Q: What are the target and the starting design?

A: The target is a MarR family transcriptional regulator from Oscillospiraceae: MPCSQQINHFLTAIFQNILSVEEGFVHNALKDRRVTITEIHILDQIGPEGARRMGDVAESLGVTLPTLTASAERLCRKGLAVKARDGVDRRVVNISLTAAGKEVCRLHSEFHQRLVARVTQGLEPGDLPAFTRLLEQVNGFFEELAAEGGALLG

The starting design is a 75-residue minibinder: MTTLERLKKLKAEAQELFDKRDKQLREEHQENLKKNPDDPQAKDEFFLSPMAKLTHPHSIFQLLLDVLIEQAEAQ

Predicted complex (target, then binder):
Amino acid sequence: MPCSQQINHFLTAIFQNILSVEEGFVHNALKDRRVTITEIHILDQIGPEGARRMGDVAESLGVTLPTLTASAERLCRKGLAVKARDGVDRRVVNISLTAAGKEVCRLHSEFHQRLVARVTQGLEPGDLPAFTRLLEQVNGFFEELAAEGGALLG
Amino acid sequence: MTTLERLKKLKAEAQELFDKRDKQLREEHQENLKKNPDDPQAKDEFFLSPMAKLTHPHSIFQLLLDVLIEQAEAQ
């Protein structure tokens, strides 16, 4: 019993730390820009390297082009992205990050890197088999829930 | 199976679970748009918000597994 309670507390603490650290880290660094989690995800899919076609970004996100267009317009108004028609094919609209948009992506990546570094801090090679088995059990439980399609805890 | 083999299998299984959930969310979104075609919040907030909530934890988990795989390979 105490071991299962300790594991439950660790999982709960991980989710709480993800929420509170990400919120604080990204918000403190963004100054005057309010950026939602959804908008960060879109910026990540655009990526820091040059322009991408809007259609390609929509496909990467799994949304229709009209759905992405509405979100992209908000990002442009916030100064995080820029839309432009392609110089060769006028029917194509490209999107790229501004310097501010690239900074959001950098901060988001830094948050993930720091979180993983903290979680793995002090992990000894001899601990890997037990830690791996724990992760397998947690993932297996989520697989069972997903296979039930939300029928859940009958 | 070795620890390395278990970690690689876990990485693949976790990716498959994410992909299945992503597909499910996209299907649910299409059904909601069908029922509420004129609701702009349903278009944006419902679809992209659930996806963003899954993407961040998944990315962290995949990065964690990459670190553990590198540790196992060093042995």

All structures and binding outcomes here are computer predictions, not measurements.

Q: How does the binder sit?

A: It uses two helices. On the first, L7 and L10 lie against the target's T132 and L135, and R6 forms a salt bridge with target E136. On the second, F47 and L48 meet target V63 and T38, H56 hydrogen-bonds to target E22 and H108, and I60, F61, L63, L64, V67 and L68 cover a largely hydrophobic surface including target L115, V116, F131 and L135. This is the initial parent, meaning the best design so far, on which each variant is built.

Q: Is predicted binding enhanced by E13H/D44Y/A52T?

A: No, diminished. In the parent, E13 sits near the like-charged target E143, D44 skims target T67, and A52 rests on target I37. The variant has no reliable pose. Larger side chains at 44 or 52 may outweigh any relief of repulsion, but the three effects can't be separated.

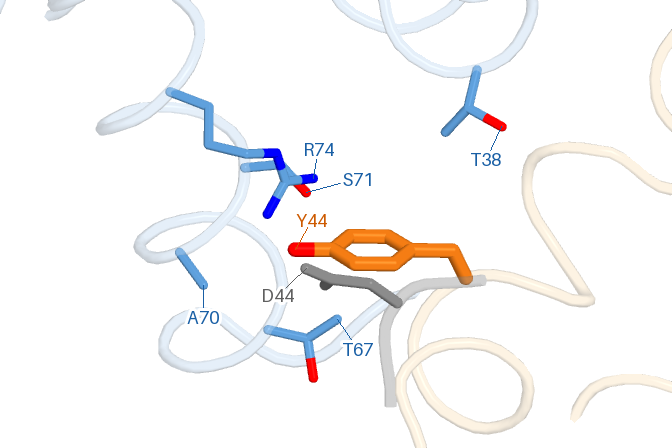
D44Y overlaid on the parent's pose near target T67, A70 and R74, with the old side chain gray, the new one orange and target residues blue. These views use one predicted model apiece and draw its polar contacts as dashes; the discussion ignores those that don't recur across predictions.

Q: Determine whether predicted binding rises after F47V/Q71Y/Q75R.

A: No, it falls steeply, and the binder's placement becomes uncertain. F47 lies on target G62 and V63, while both glutamines only graze the area around target L128. Losing the aromatic ring is a plausible cause, though it isn't isolated.

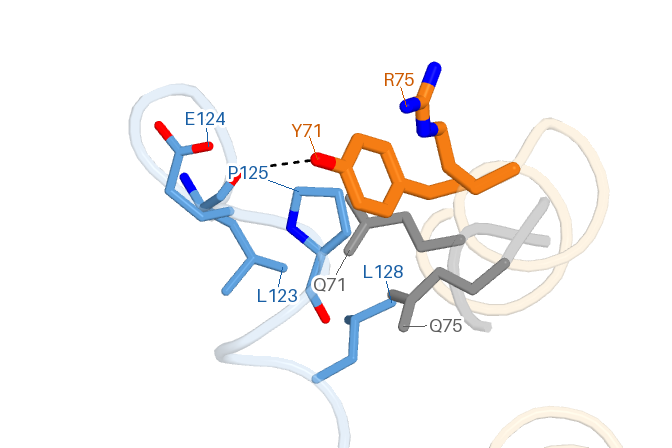
Q71Y and Q75R near target L123, P125 and L128.

Q: Can you tell me whether H56D improves or worsens modelled binding?

A: It worsens it, leaving no dependable pose. H56 rests on target I37 and hydrogen-bonds to target E22 and H108. Aspartate is shorter and brings negative charge toward E22, which this parent may be unable to offset.

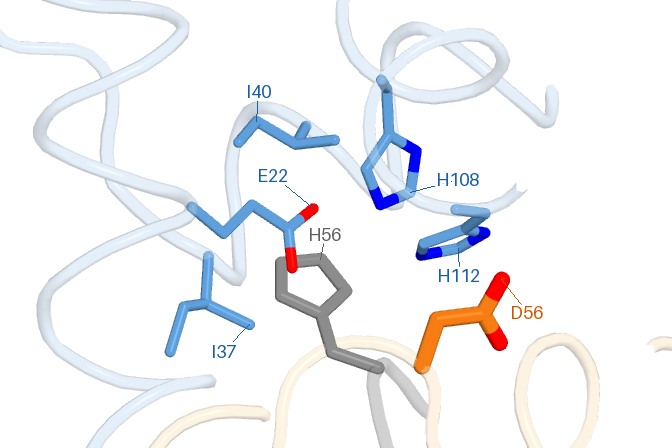
H56D among target E22, I37 and H108.

Q: True or false: H56N is predicted to outperform the parent.

A: False, it would underperform, again without a settled pose. Asparagine is uncharged, so repulsion can't explain both results. This parent probably benefits from histidine's reach or ring.

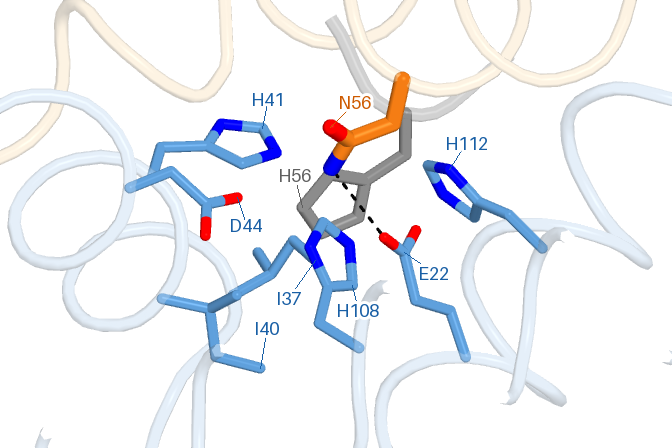
H56N among target E22, I37, H41 and H108.

Q: Describe how A72L binds compared with the parent.

A: It is predicted to bind much more weakly, with no clear docking position. A72, late in the second helix, hardly reaches target L128, and so faint a contact doesn't explain the loss.

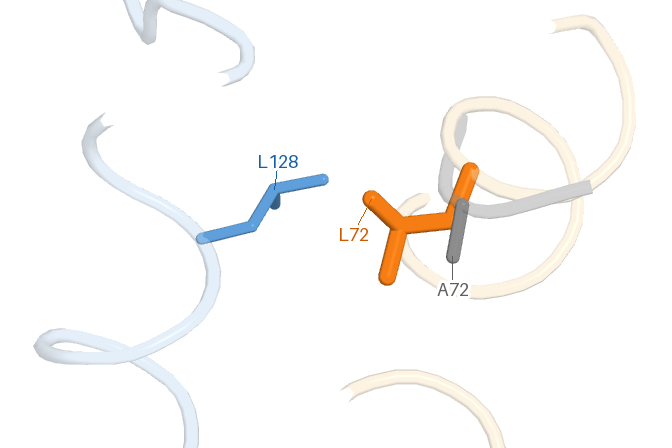
A72L overlaid on the parent's pose beside target L128.

Q: Is L7E a neutral change for predicted binding?

A: No, it's strongly detrimental, and the pose is unresolved. L7 sits against target T132. Glutamate would put a charge into that nonpolar contact, near the acidic target E136, which probably costs both packing and electrostatics.

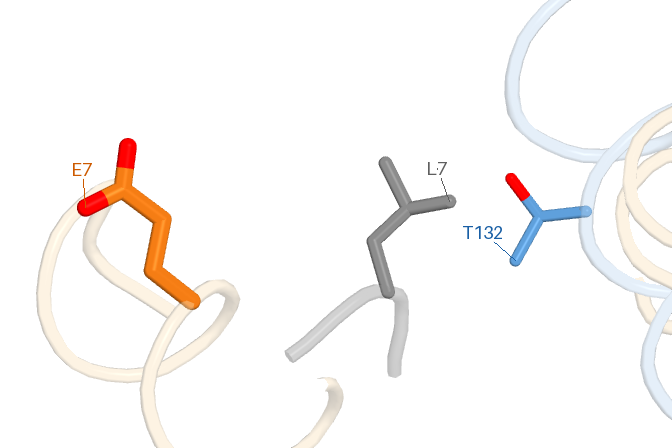
L7E overlaid on the parent's pose beside target T132.

Q: Is modelled binding enhanced by L48Q?

A: No, diminished. L48 leans on target T38, and the variant can't be placed with confidence. Glutamine is about as large but polar, suggesting that this spot prefers a hydrophobic side chain.

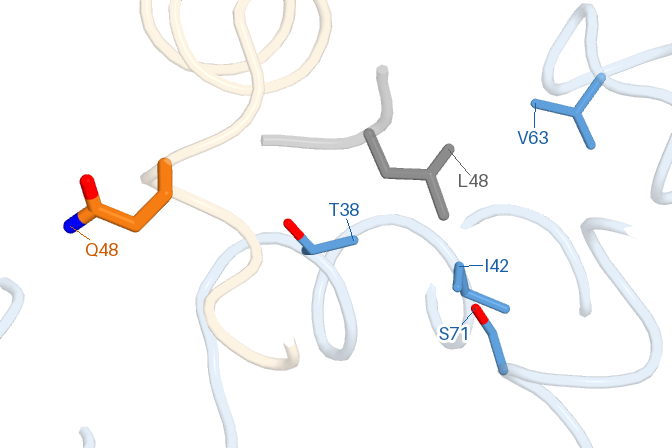
L48Q overlaid on the parent's pose near target T38, I42 and V63.

Q: Determine whether predicted binding rises after A72V.

A: No, it falls sharply, with no trustworthy pose. Valine favors helices less than alanine does, but leucine suits them well and also loses. The marginal contact with target L128 accounts for neither result.

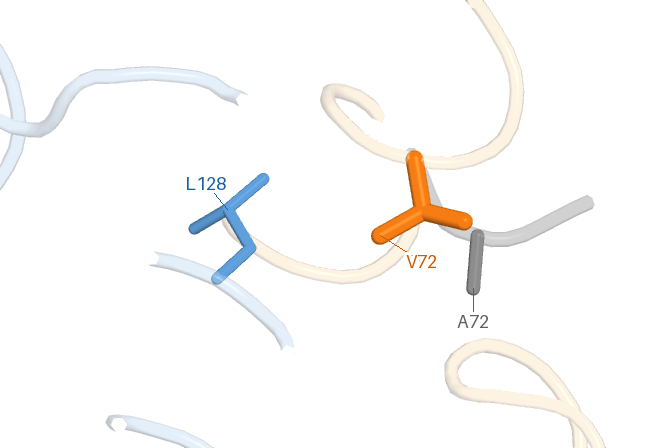
A72V beside target L128.

Q: Does L17K improve or worsen predicted binding?

A: It improves it, and this becomes the parent. L17 touches target F142 and E143, whereas K17 keeps only E143. Binder R21 gains target A147, and E13 no longer sits close to E143, although R26 stops packing against target G62 and H56 loses its hydrogen bond to target H108. A positive charge likely suits this acidic stretch, even without a salt bridge at 17.

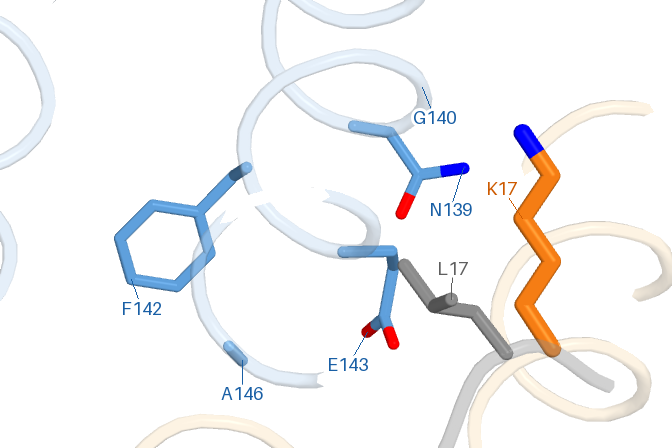
L17K near target N139, F142 and E143.

Q: True or false: S49D is expected to outperform the parent.

A: False, it would badly underperform, and its pose is uncertain. S49 only brushes target T38. A partly buried charge could be costly, but the contacts don't settle the cause.

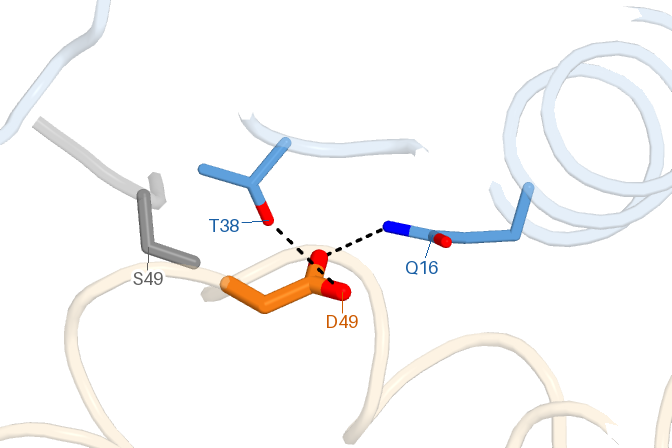
S49D near target Q16 and T38.

Q: Describe the predicted binding of R26D/T55R/H56S against the parent's.

A: It is much weaker, with no convincing pose. R26 hydrogen-bonds to the backbone of target E59 and S60, T55 rests on target H41, and H56 nestles among target E22, I37, H41 and H108. Reversing a charge, enlarging 55 and shrinking 56 could each contribute.

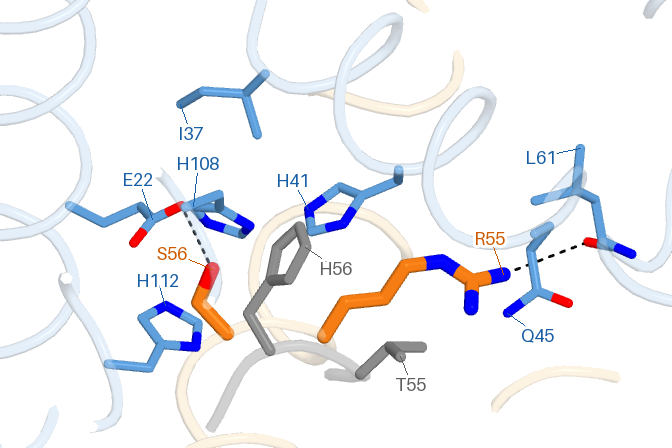
T55R and H56S near target E22, I37, H41 and H108.

Q: Is L10Y neutral for modelled binding?

A: No, it's very detrimental, and the binder finds no firm position. L10 fits against target L135, E136 and N139. Tyrosine's long, rigid side chain is probably too bulky for that space.

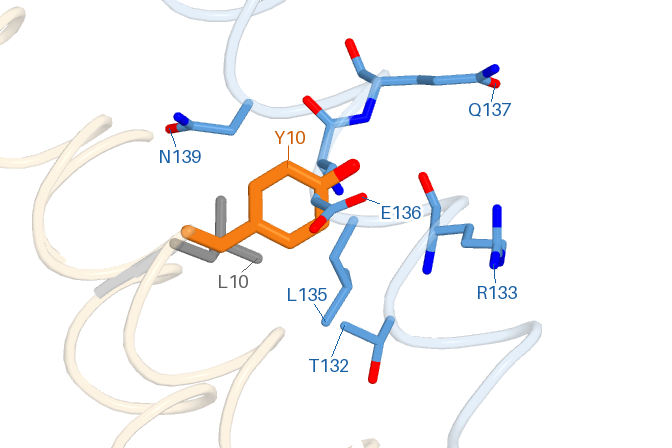
L10Y overlaid on the parent's pose near target L135, E136 and N139.

Q: Is predicted binding enhanced by R21F/F47W/A52N?

A: No, greatly diminished. In the parent, R21 meets target A147, F47 covers target G62 and V63, and A52 touches target H41. The variant lacks a reliable pose. Crowding at 47 or 52 is possible, as is a cost from losing the charge at 21.

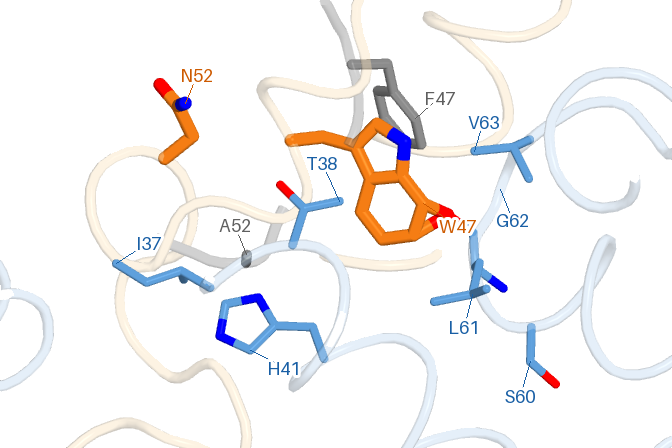
F47W and A52N near target I37, H41, G62 and V63.

Q: Determine whether modelled binding rises after L7I/L48A/F61W.

A: No, it falls a long way, leaving the pose in doubt. L7 meets target T132, L48 meets target T38, L61 and V63, and binder F61 meets target L135. Three hydrophobic contacts change shape at once, so none can take the blame alone.

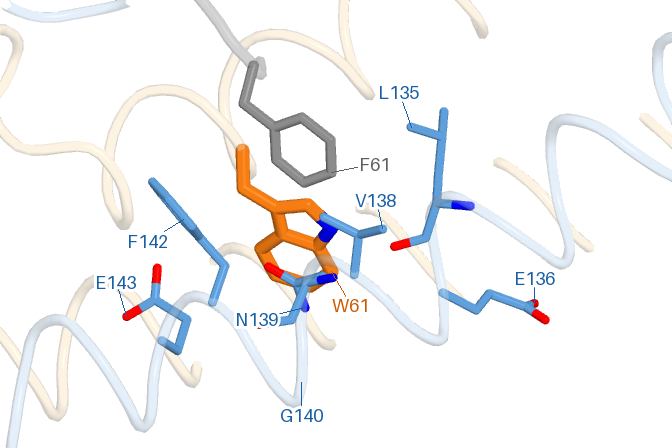
F61W overlaid on the parent's pose near target L135, N139 and F142.

Q: Can you tell me whether P50Q improves or worsens predicted binding?

A: It improves it greatly and is carried forward. Neither residue at 50 holds a steady target contact. Elsewhere, binder Q30 gains a hydrogen bond to the backbone of target G62, and binder Q41 reaches target T67. Proline lacks the backbone NH that helices use for hydrogen bonding, so replacing it may let the second helix seat better.

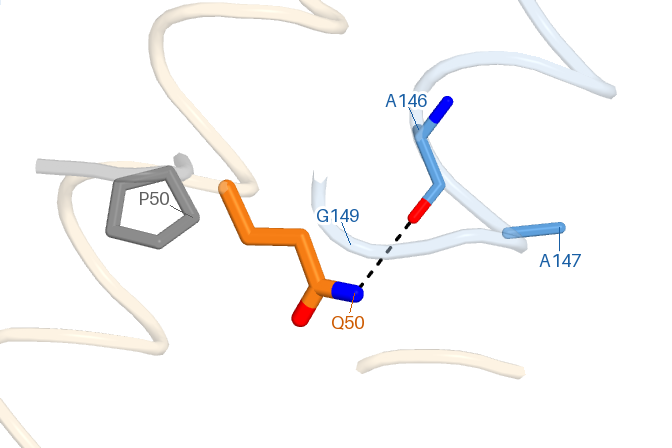
P50Q near target A146, A147 and G149.

Q: True or false: F61M is predicted to outperform the parent.

A: False, the two would roughly tie, so F61 stays. In this parent it lies against target N139, while methionine makes no lasting contact. The ring appears dispensable here.

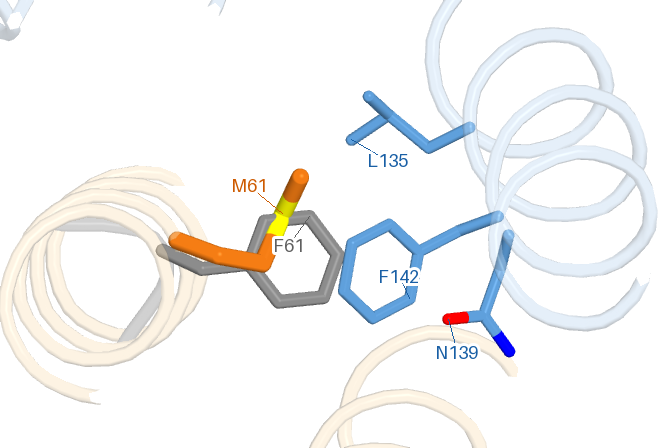
F61M near target L135, N139 and F142.

Q: Describe how A12K/H56D/P57A binds compared with the parent.

A: It is predicted to bind more tightly and becomes the parent. Position 12 has no stable target contact before or after. D56 keeps histidine's contact with target I37 and hydrogen-bonds to target H108 and H112, despite sitting near the like-charged E22. A57 keeps proline's contact with target F15 and adds F142. Binder Q41 and L68 lose target T67 and L128, respectively.

H56D alone weakens predicted binding in the starting design, so its effect may depend on context. Removing the prolines might position aspartate better, but no substitution here can be credited individually.

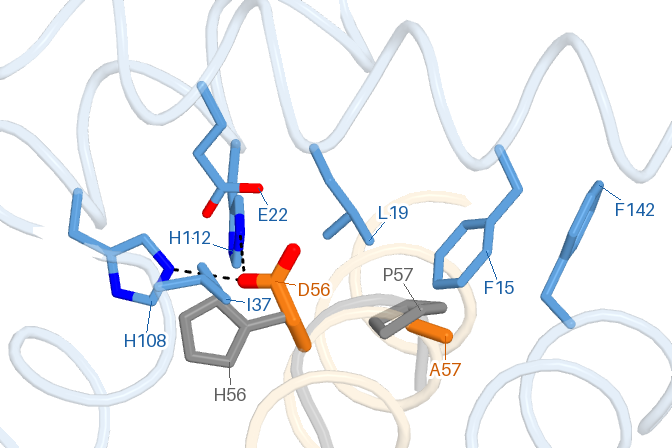
H56D and P57A near target F15, E22, H108, H112 and F142.

Q: Is A72K neutral for predicted binding?

A: Yes, about neutral, and A72 is retained. Lysine, like alanine, only grazes target L128. Binder L64 and L68 pick up target F131 and L128, while Q75 loses target P125. Size alone seems not to explain the leucine and valine results, though those come from a different parent.

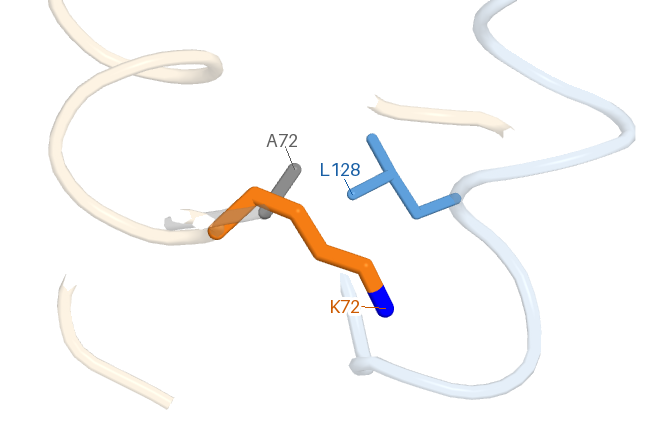
A72K beside target L128.

Q: Is modelled binding enhanced by Q50M?

A: No, essentially unaltered, so Q50 stays. In this parent, Q50 touches target A147 and hydrogen-bonds to its backbone. Methionine rests on target A146 instead, and binder D56 gains target L19. The tie suggests that the gain from P50Q owes more to losing proline than to glutamine's amide.

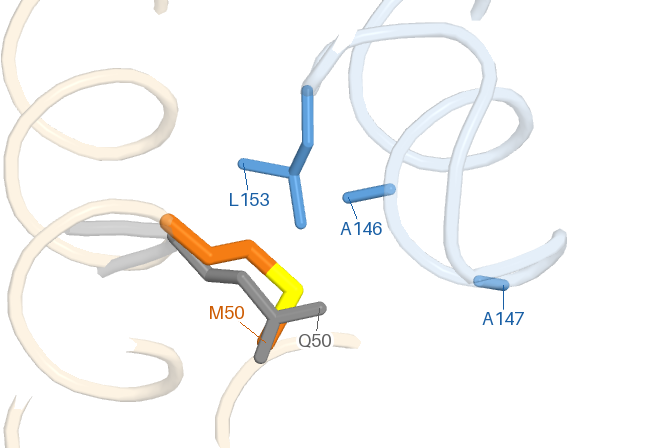
Q50M near target A146, A147 and L153.

Q: Which design is best overall?

A: It is the one carrying A12K/L17K/P50Q/H56D/P57A, with a confidently modelled interface and far better predicted binding than the start: MTTLERLKKLKKEAQEKFDKRDKQLREEHQENLKKNPDDPQAKDEFFLSQMAKLTDAHSIFQLLLDVLIEQAEAQ

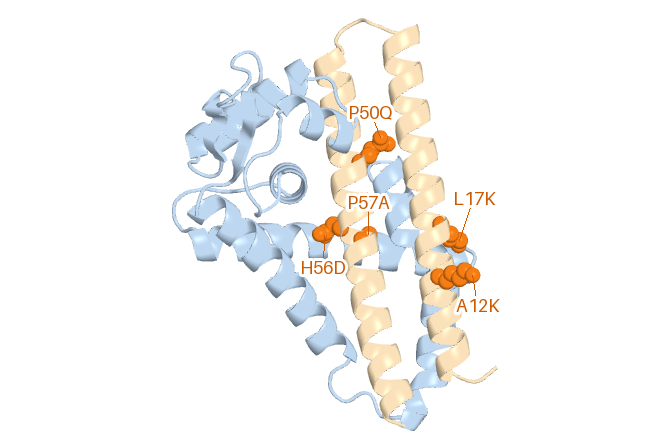
The final complex, with the target pale blue, the binder pale orange and side chains that differ from the start as orange spheres.

Q: What does this target want from a binder?

A: The predictions favor leucine at 7 and 10 against target T132 and L135, and at 48 against target L61 and V63. The hydrophobic run of I60, L63, L64, V67 and L68 covers the target's L115, V116, F131 and L135, though it is never varied. F47 and a small residue at 52 look worth keeping, on the evidence of combined substitutions only.

They also favor positive side chains along the target's acidic stretch: R6 pairs with E136, R21 pairs with E144, and K17 hydrogen-bonds to the backbone of N139. Position 56 suits a hydrogen-bonding partner for the target's histidines, with aspartate favored only in company with A57 and the other retained substitutions. Position 50 takes glutamine or methionine, and 61 takes phenylalanine or methionine.

They disfavor proline at 50, glutamate at 7, tyrosine at 10, glutamine at 48 and aspartate at 49, as well as leucine or valine at 72, at least in the starting design.